The target is the MD-2-related lipid-recognition domain-containing protein from Bursaphelenchus.

Target sequence: MKLFLLCFLATVSAFPQNVIDDVHVLEDCAFPNNTDTKFHTYNCDDNVQIQVIDAVVLNRDTQQEIYPVDVKVPLLIKLRSKNNGDPITSNKVDVELAEFSKSWVTRKCQWNSVPTFGLLKNIDGCEFAKNCPLQSGDLDLLLPLDLSKYSKILKFLTGNKAYQLKIVMKDDKNENRPISCVMAQLKFSS

Starting binder: MEDVEEVEKAFEGFDEEMLERFLVFFQRRLREAIEKGASEERIEELRRIVRRLKELLAEKRRAQ

A model of the two together, with the target as the first chain:
Amino acid sequence: MKLFLLCFLATVSAFPQNVIDDVHVLEDCAFPNNTDTKFHTYNCDDNVQIQVIDAVVLNRDTQQEIYPVDVKVPLLIKLRSKNNGDPITSNKVDVELAEFSKSWVTRKCQWNSVPTFGLLKNIDGCEFAKNCPLQSGDLDLLLPLDLSKYSKILKFLTGNKAYQLKIVMKDDKNENRPISCVMAQLKFSS
Amino acid sequence: MEDVEEVEKAFEGFDEEMLERFLVFFQRRLREAIEKGASEERIEELRRIVRRLKELLAEKRRAQ
Repeated sequence: MKLFLLCFLATVSAFPQNVIDDVHVLEDCAFPNNTDTKFHTYNCDDNVQIQVIDAVVLNRDTQQEIYPVDVKVPLLIKLRSKNNGDPITSNKVDVELAEFSKSWVTRKCQWNSVPTFGLLKNIDGCEFAKNCPLQSGDLDLLLPLDLSKYSKILKFLTGNKAYQLKIVMKDDKNENRPISCVMAQLKFSS
Repeated sequence: MEDVEEVEKAFEGFDEEMLERFLVFFQRRLREAIEKGASEERIEELRRIVRRLKELLAEKRRAQ
């Protein structure tokens, strides 16, 4: 038998007993909407012509569902949707990122903005040719997400917080009229 | 610290409102790093980012 540890490495310096009575807990925020185990989505605008029914995050290469979300793999968000209006020939996408963390002011858990450096604005929704035109009726919206070009920001993301993407699609041929609004709440792998 | 330089350079293209949002975020990361006992290298990286954002905000406010 091989002994890997002969001495106790006291990895935790025990606090004095009276300090323990003052409960030392800096709690991370709980994962909302069961996002510790599952991808959560909902529509954020009921008055837009495209409504999302459900969503899944896939590894783009294997087409297998992936959760928690691994930012190192090529991702594909597949939105099973319905277009209740005319076909949309062209669209632009804006994405806002937030984390579920304590506010410094209110000390409550809330969605706080995460910098994306404007890199997730006016994304060509047709760049992925299977998405355009957006036909009337049932359709699958395919949003490839290449987080590798944002790697200098990704090191500030953590696996112990829930994140939220607000995904807004706009008809750029019709005064940027909003056509879809989806909240996607998720957990990143560590 | 090449990643920090690229992040700091990226800040220069943003207006006051966006820089304020960045500052709030990185101040939270700095506080969390200190509270959780992160490495001195990580803490200094975040201090540098916060300092740069404060400098840029001061410059934007003087130019108005």

Every structure and binding effect described here is a computed prediction, not a measurement.

## Phe25Tyr, Arg31Asp, Arg42Phe

Q: Binder Phe25 rests against target Val114, Pro115 and Phe156, Arg31 lies on target Trp104, and Arg42 grazes target Lys155 and Phe156. What do Phe25Tyr, Arg31Asp and Arg42Phe do together?

A: Computed binding drops sharply, so the starting design remains the incumbent. The variant cannot be placed reliably. A hydroxyl may suit that greasy patch poorly, but any of the swaps could be responsible.

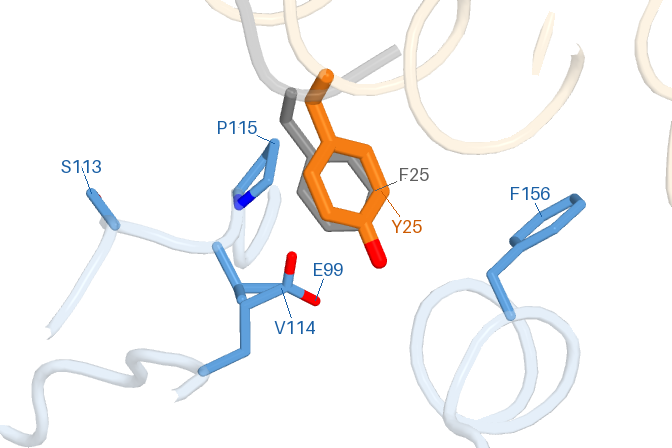
Phe25Tyr near target Val114, Pro115 and Phe156, with the old side chain gray, the new one orange and target residues blue. Throughout, dashed lines are the polar contacts of just the one model drawn; the text follows the consensus of the predictions, so the two can differ.

## Phe14Asn

Q: Binder Phe14, in a loop, leans on target Phe117. How does Phe14Asn fare?

A: Predicted binding is about level, and the incumbent stays. Asn14 makes no lasting contact, but binder Phe26 now reaches target Phe117, perhaps compensating for the lost ring.

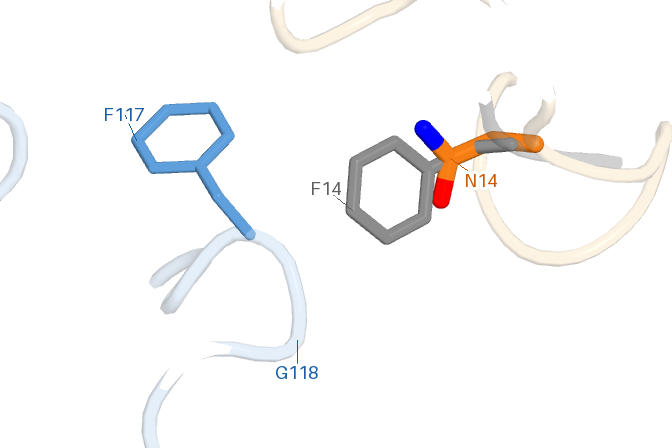
Phe14Asn beside target Phe117 and Gly118.

## Arg29Val, Glu32Lys, Glu45Leu

Q: Binder Arg29 forms a salt bridge with target Glu99 and hydrogen-bonds to the target's Phe156 backbone. Binder Glu32 pairs with target Lys161, while Glu45 has no regular partner. What about Arg29Val, Glu32Lys and Glu45Leu?

A: The variant is predicted to bind worse and is dropped. Its position is uncertain, plausibly because the swaps remove both salt bridges.

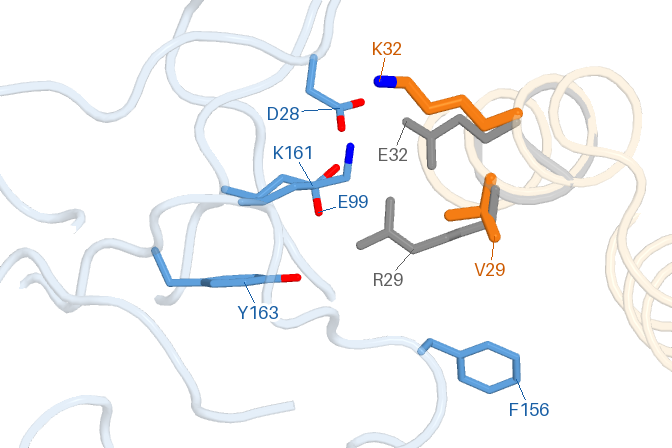
Arg29Val and Glu32Lys, laid onto the earlier pose, near target Glu99, Phe156 and Lys161.

## Phe25Leu

Q: What if Phe25Leu alone replaces the binder ring that meets target Val114, Pro115 and Phe156?

A: Computed binding goes down. The binder shifts, Leu25 meets target Leu157 instead, and binder Phe11 and Phe14 leave target Phe117. In this setting, the larger ring seems to help seat the helix.

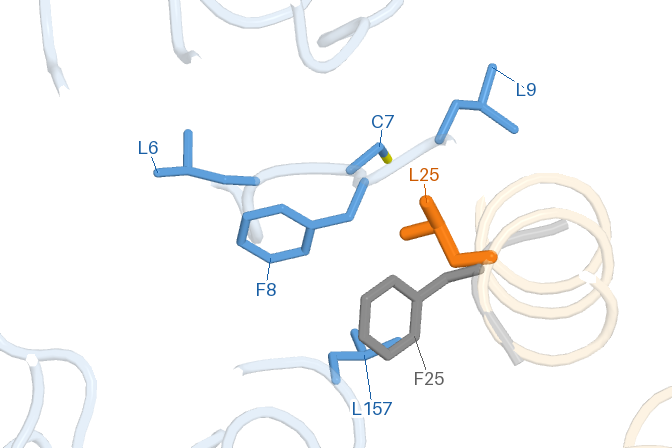
Phe25Leu, with the old binder laid onto the new pose, near target Leu157, Phe8 and Leu9.

## Val7Ala, Phe26Gln, Arg31Gly

Q: Binder Val7 brushes target Phe117, Phe26 sits against target Phe156, and Arg31 covers target Trp104. Where do Val7Ala, Phe26Gln and Arg31Gly lead?

A: To a much poorer predicted binder, with no dependable placement. The swaps strip away contact surface, and glycine may also loosen the helix.

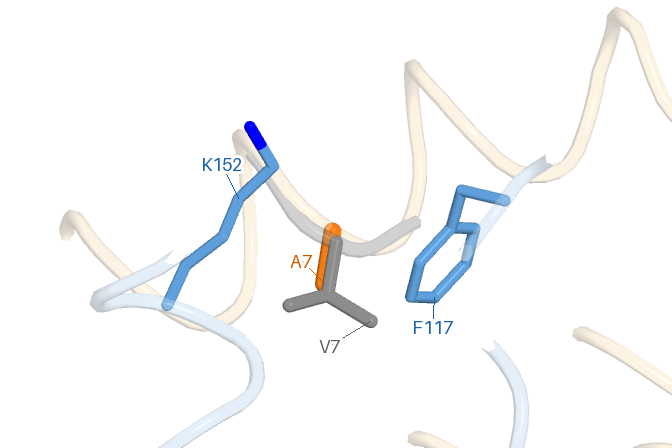
Val7Ala, laid onto the earlier pose, near target Phe117 and Lys152.

## Phe14Leu, Arg21Asp, Phe25Leu

Q: Binder Phe14 touches target Phe117, Arg21 skims target Ser113, and Phe25 meets target Val114, Pro115 and Phe156. How do Phe14Leu, Arg21Asp and Phe25Leu combine?

A: Computed binding hardly changes, and the incumbent holds. In a shifted pose, Asp21 hydrogen-bonds to the target's Phe117 backbone, while Leu25 contacts target Val114, Pro115, Phe117 and Leu157. The companion swaps apparently offset the cost of Phe25Leu alone.

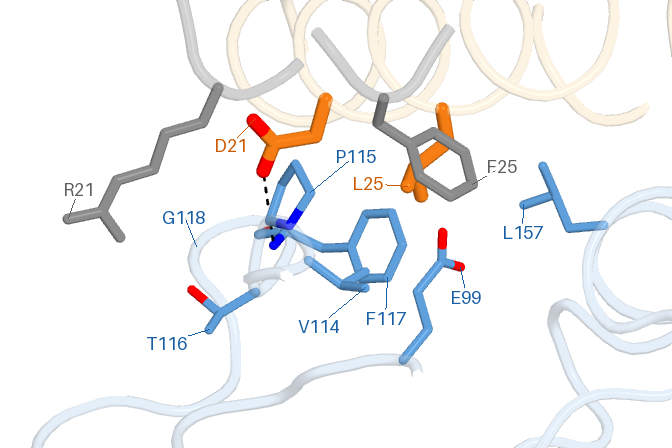
Phe25Leu and Arg21Asp near target Val114, Pro115, Phe117 and Leu157.

## Glu32Tyr

Q: Binder Glu32 pairs with target Lys161 but also sits near the like-charged target Glu99. What does Glu32Tyr do?

A: It is predicted to bind far worse, and no trustworthy pose emerges. Losing the charge pair, adding a bulky ring, or both may outweigh any relief from repulsion.

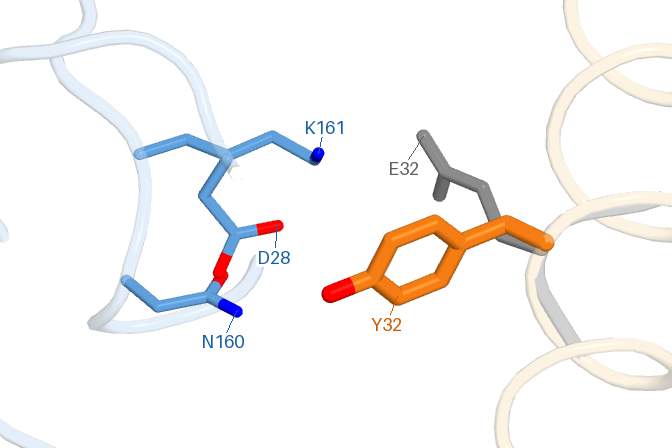
Glu32Tyr, laid onto the earlier pose, near target Asp28, Asn160 and Lys161.

## Arg42Ile

Q: Binder Arg42 makes only glancing contact with target Lys155 and Phe156. What follows from Arg42Ile?

A: The variant is a poorer predicted binder. Ile42 has no consistent target contact, but so small a loss does not readily explain the result.

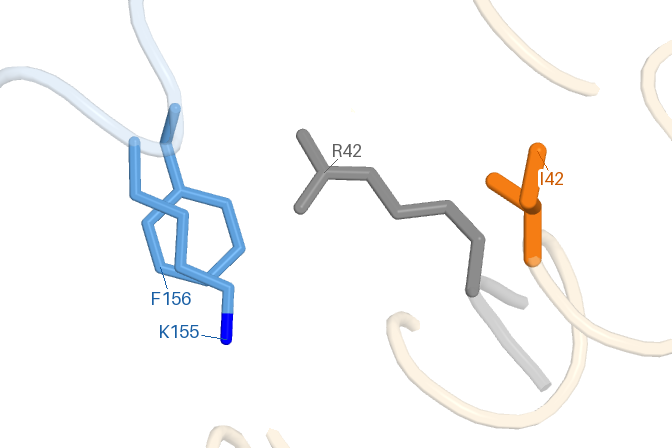
Arg42Ile near target Lys155 and Phe156.

## Glu32Thr, Lys36Glu, Glu45Met

Q: Binder Glu32 and Lys36 form salt bridges with target Lys161 and Asp28, respectively, while Glu45 is unpartnered. How do Glu32Thr, Lys36Glu and Glu45Met fare?

A: Computed binding falls steeply, and the docking becomes unreliable. Neither salt bridge can survive, and Glu36 would face another acid, which probably adds to the cost.

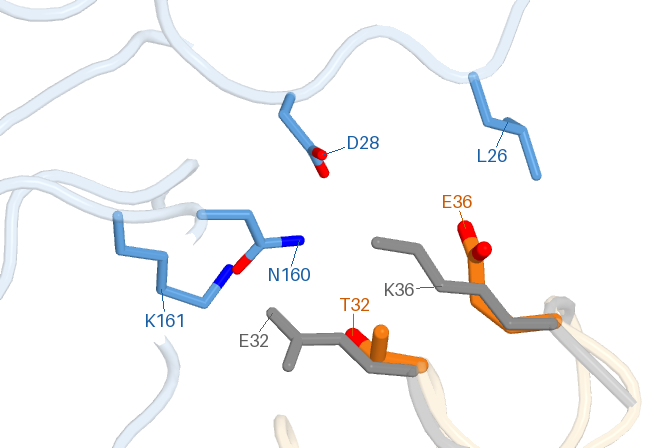
Lys36Glu and Glu32Thr, laid onto the earlier pose, near target Asp28 and Lys161.

## Phe26Ile, Arg29Trp, Arg31Leu

Q: Binder Phe26, Arg29 and Arg31 engage target Phe156, Glu99 and Trp104, respectively. What happens with Phe26Ile, Arg29Trp and Arg31Leu?

A: The variant is predicted to bind much worse, with no clear placement. Tryptophan cannot replace a salt bridge, though the other swaps may matter as much.

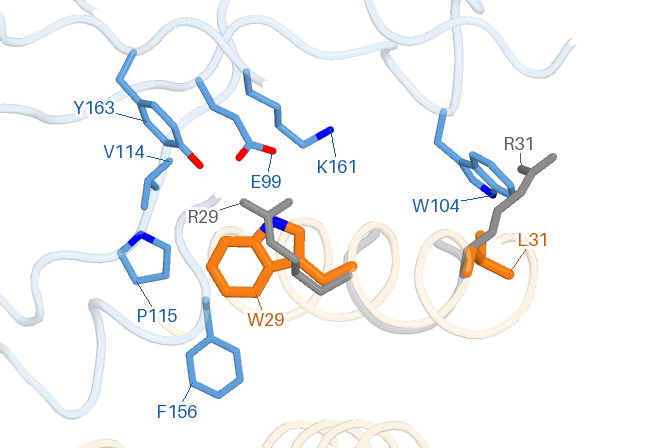
Arg29Trp and Arg31Leu, laid onto the earlier pose, near target Glu99, Trp104 and Phe156.

## Phe22Ser, Arg29Lys, Arg62Ala

Q: Binder Phe22 lies against target Pro115 and Phe117, Arg29 bonds to target Glu99 and the Phe156 backbone, and Arg62 has no partner. What about Phe22Ser, Arg29Lys and Arg62Ala?

A: Predicted binding is essentially unchanged, so the incumbent stays. Lys29 preserves both bonds. Ser22 keeps only target Pro115, but binder Val7 settles against target Phe117, possibly making up the difference.

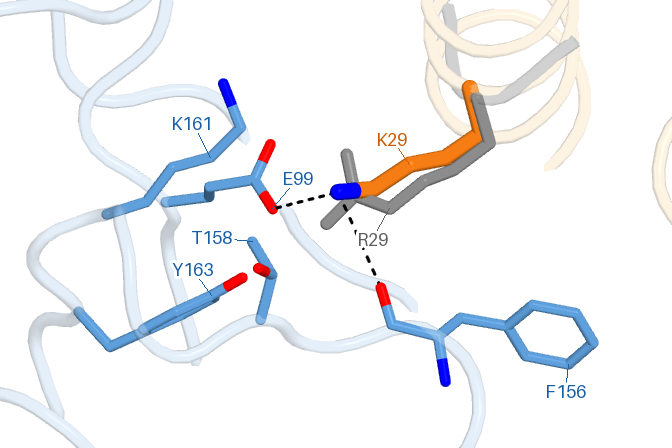
Arg29Lys near target Glu99, Phe156 and Lys161.

## Phe25Glu, Glu35Met, Ile49Phe

Q: Binder Phe25 occupies the target's Val114, Pro115 and Phe156 patch, Glu35 touches target Leu26, and Ile49 touches target Phe156. What comes of Phe25Glu, Glu35Met and Ile49Phe?

A: Computed binding declines. The pose moves, with Met35 reaching target Val23 and Trp104 and Phe49 staying on target Phe156. Glu25 retains Pro115 but sits near target Glu99, a likely source of repulsion.

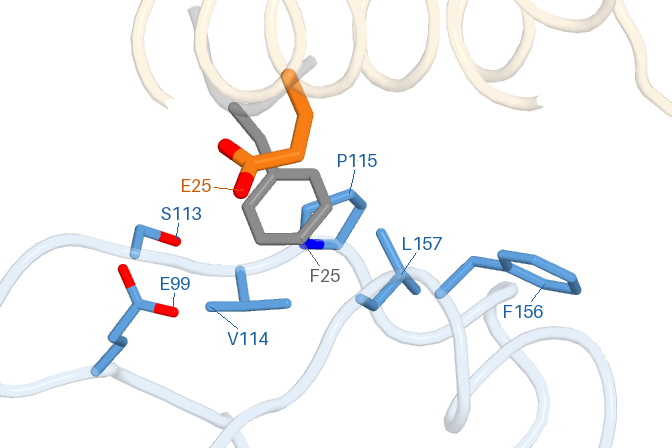
Phe25Glu near target Glu99, Val114, Pro115 and Phe156.

## Arg29Lys

Q: Binder Arg29 links target Glu99 and the Phe156 backbone. How does Arg29Lys do by itself?

A: It is predicted to bind worse. Lys29 keeps the salt bridge but loses the backbone bond, and binder Phe25 parts from target Phe156. Lysine held both bonds alongside Phe22Ser and Arg62Ala, so its fit seems to depend on context.

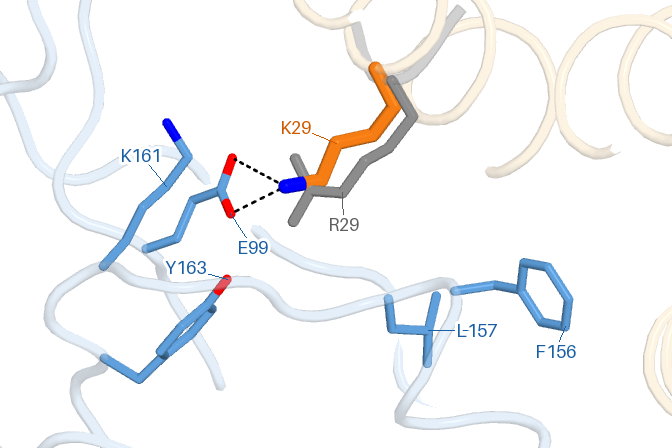
Arg29Lys beside target Glu99, Phe156 and Leu157.

## Arg21Lys, Glu32Asp, Lys36Arg

Q: Binder Arg21 brushes target Ser113, while Glu32 and Lys36 pair with target Lys161 and Asp28. What do the charge-preserving swaps Arg21Lys, Glu32Asp and Lys36Arg do?

A: They yield a poorer predicted binder whose pose is in doubt. Side-chain length and shape may matter as well as charge.

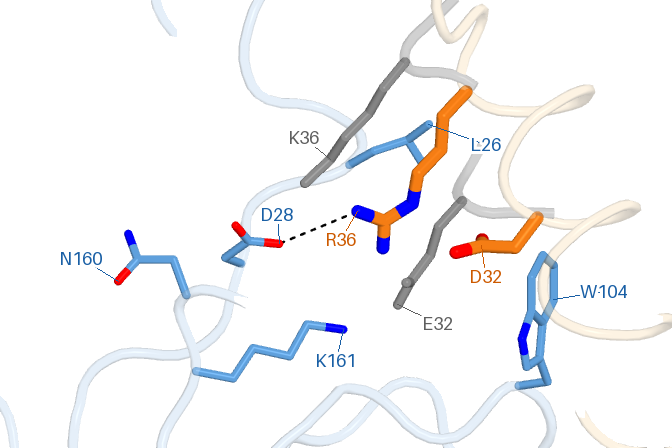
Lys36Arg and Glu32Asp near target Asp28 and Lys161.

## Ile49Leu

Q: Binder Ile49, on the third helix, touches target Phe156. What is the effect of Ile49Leu?

A: Computed binding goes up, and this variant becomes the incumbent. The pose shifts, Leu49 has no persistent target contact, and binder Phe11 leaves target Phe117. These contacts do not explain the gain, though leucine generally suits helices better than isoleucine.

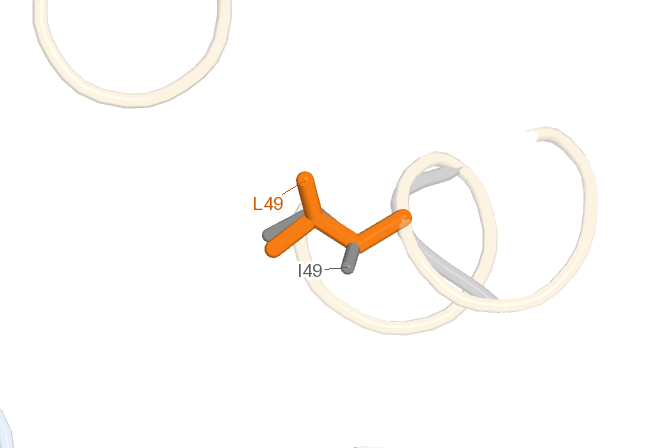
Ile49Leu, with the old binder laid onto the new pose and no target residue close enough to draw.

## Val7Ile, Phe14Gln, Arg21Ile

Q: In the new incumbent, Val7 and Arg21 lack regular target contacts, and Phe14 leans on target Phe117. How do Val7Ile, Phe14Gln and Arg21Ile fare?

A: The variant is predicted to bind far better and takes over as the incumbent. Ile21 nestles against target Ser113, Val114 and Pro115. Gln14 touches target Phe117 and hydrogen-bonds to its backbone, while Ile7 stays unengaged. Elsewhere, binder Glu6, Met18 and Gln27 gain contacts with target Lys155, Pro115 and Trp104, respectively, although Arg29 loses its backbone bond. Better coverage of this largely nonpolar loop is a plausible cause, but no swap can be credited alone.

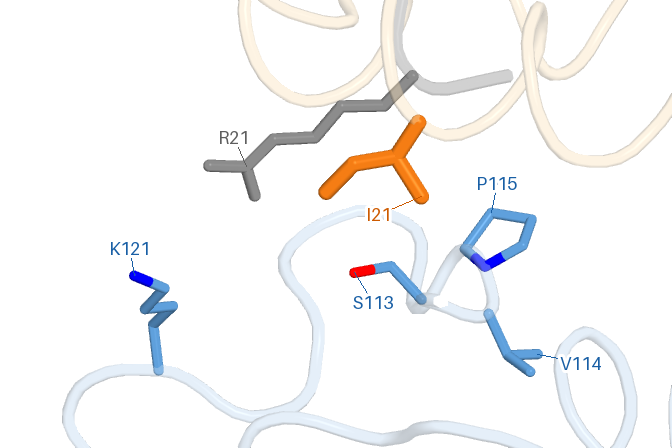
Arg21Ile against target Ser113, Val114 and Pro115.

## Glu6Phe, Val24Ile, Arg31Met

Q: Binder Glu6 pairs with target Lys155, and Val24 grazes target Trp104. Binder Arg31 lies along target Trp104 and Arg107 and hydrogen-bonds to the Trp104 backbone. What do Glu6Phe, Val24Ile and Arg31Met bring?

A: Computed binding goes down substantially, and the incumbent stands. In a shifted pose, Phe6 meets target Ile153, Ile24 still grazes Trp104, and Met31 touches target Leu26 and Trp104 without the hydrogen bond. Binder Gln14 also loses target Phe117. The new greasy contacts seem a poor trade for the polar ones.

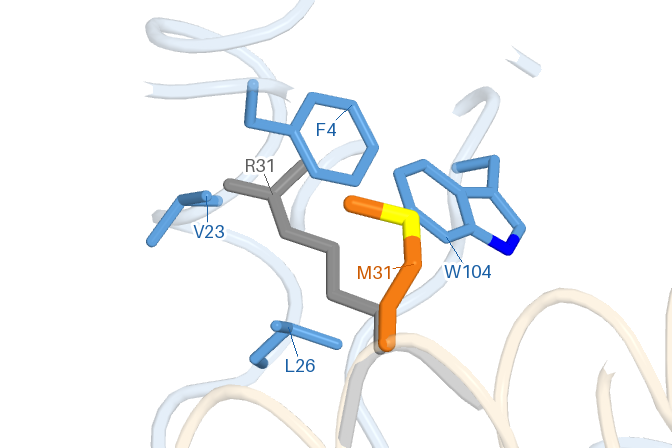
Arg31Met, with the old binder laid onto the new pose, near target Val23, Leu26 and Trp104.

## What this target wants

The best design carries Val7Ile, Phe14Gln, Arg21Ile and Ile49Leu. It is a far better predicted binder than the start, with a confidently modelled interface.

Final binder: MEDVEEIEKAFEGQDEEMLEIFLVFFQRRLREAIEKGASEERIEELRRLVRRLKELLAEKRRAQ

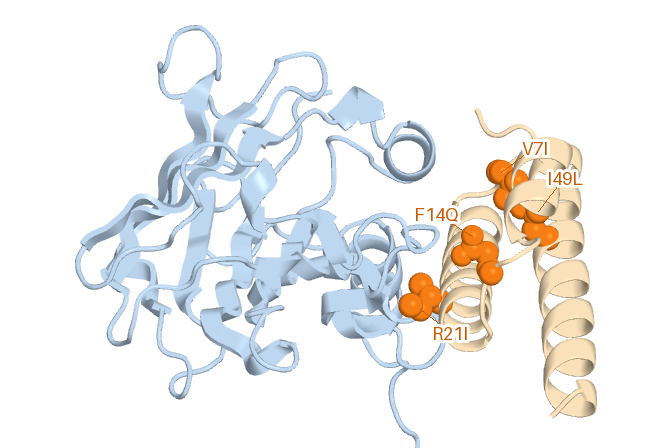
The final complex, with the target pale blue, the binder pale orange and the changed side chains as orange spheres.

The predictions favor a nonpolar face covering target Val114, Pro115, Phe117 and Phe156. Binder Met18, Ile21, Phe22, Phe25 and Phe26 supply it, with Gln14 adding a backbone hydrogen bond at the edge. Position 25 does best with phenylalanine, while positions 14 and 22 can give up their rings in some settings. Away from direct contact, leucine is preferred to isoleucine at 49, and arginine to isoleucine at 42.

Around that face, the models favor long polar side chains: binder Arg28 and Arg29 for target Glu99, Gln27 and Arg31 for target Trp104, Glu6 for target Lys155, and Glu35 for target Arg107. Binder Glu32 also looks worth keeping. Its salt bridge is absent from the final model, yet every variant replacing it is predicted to bind worse.

The predictions argue against putting an acid at 25, reversing the charges at 32 or 36, or trading the arginines at 29 and 31 for greasy residues, although those warnings all rest on combined swaps.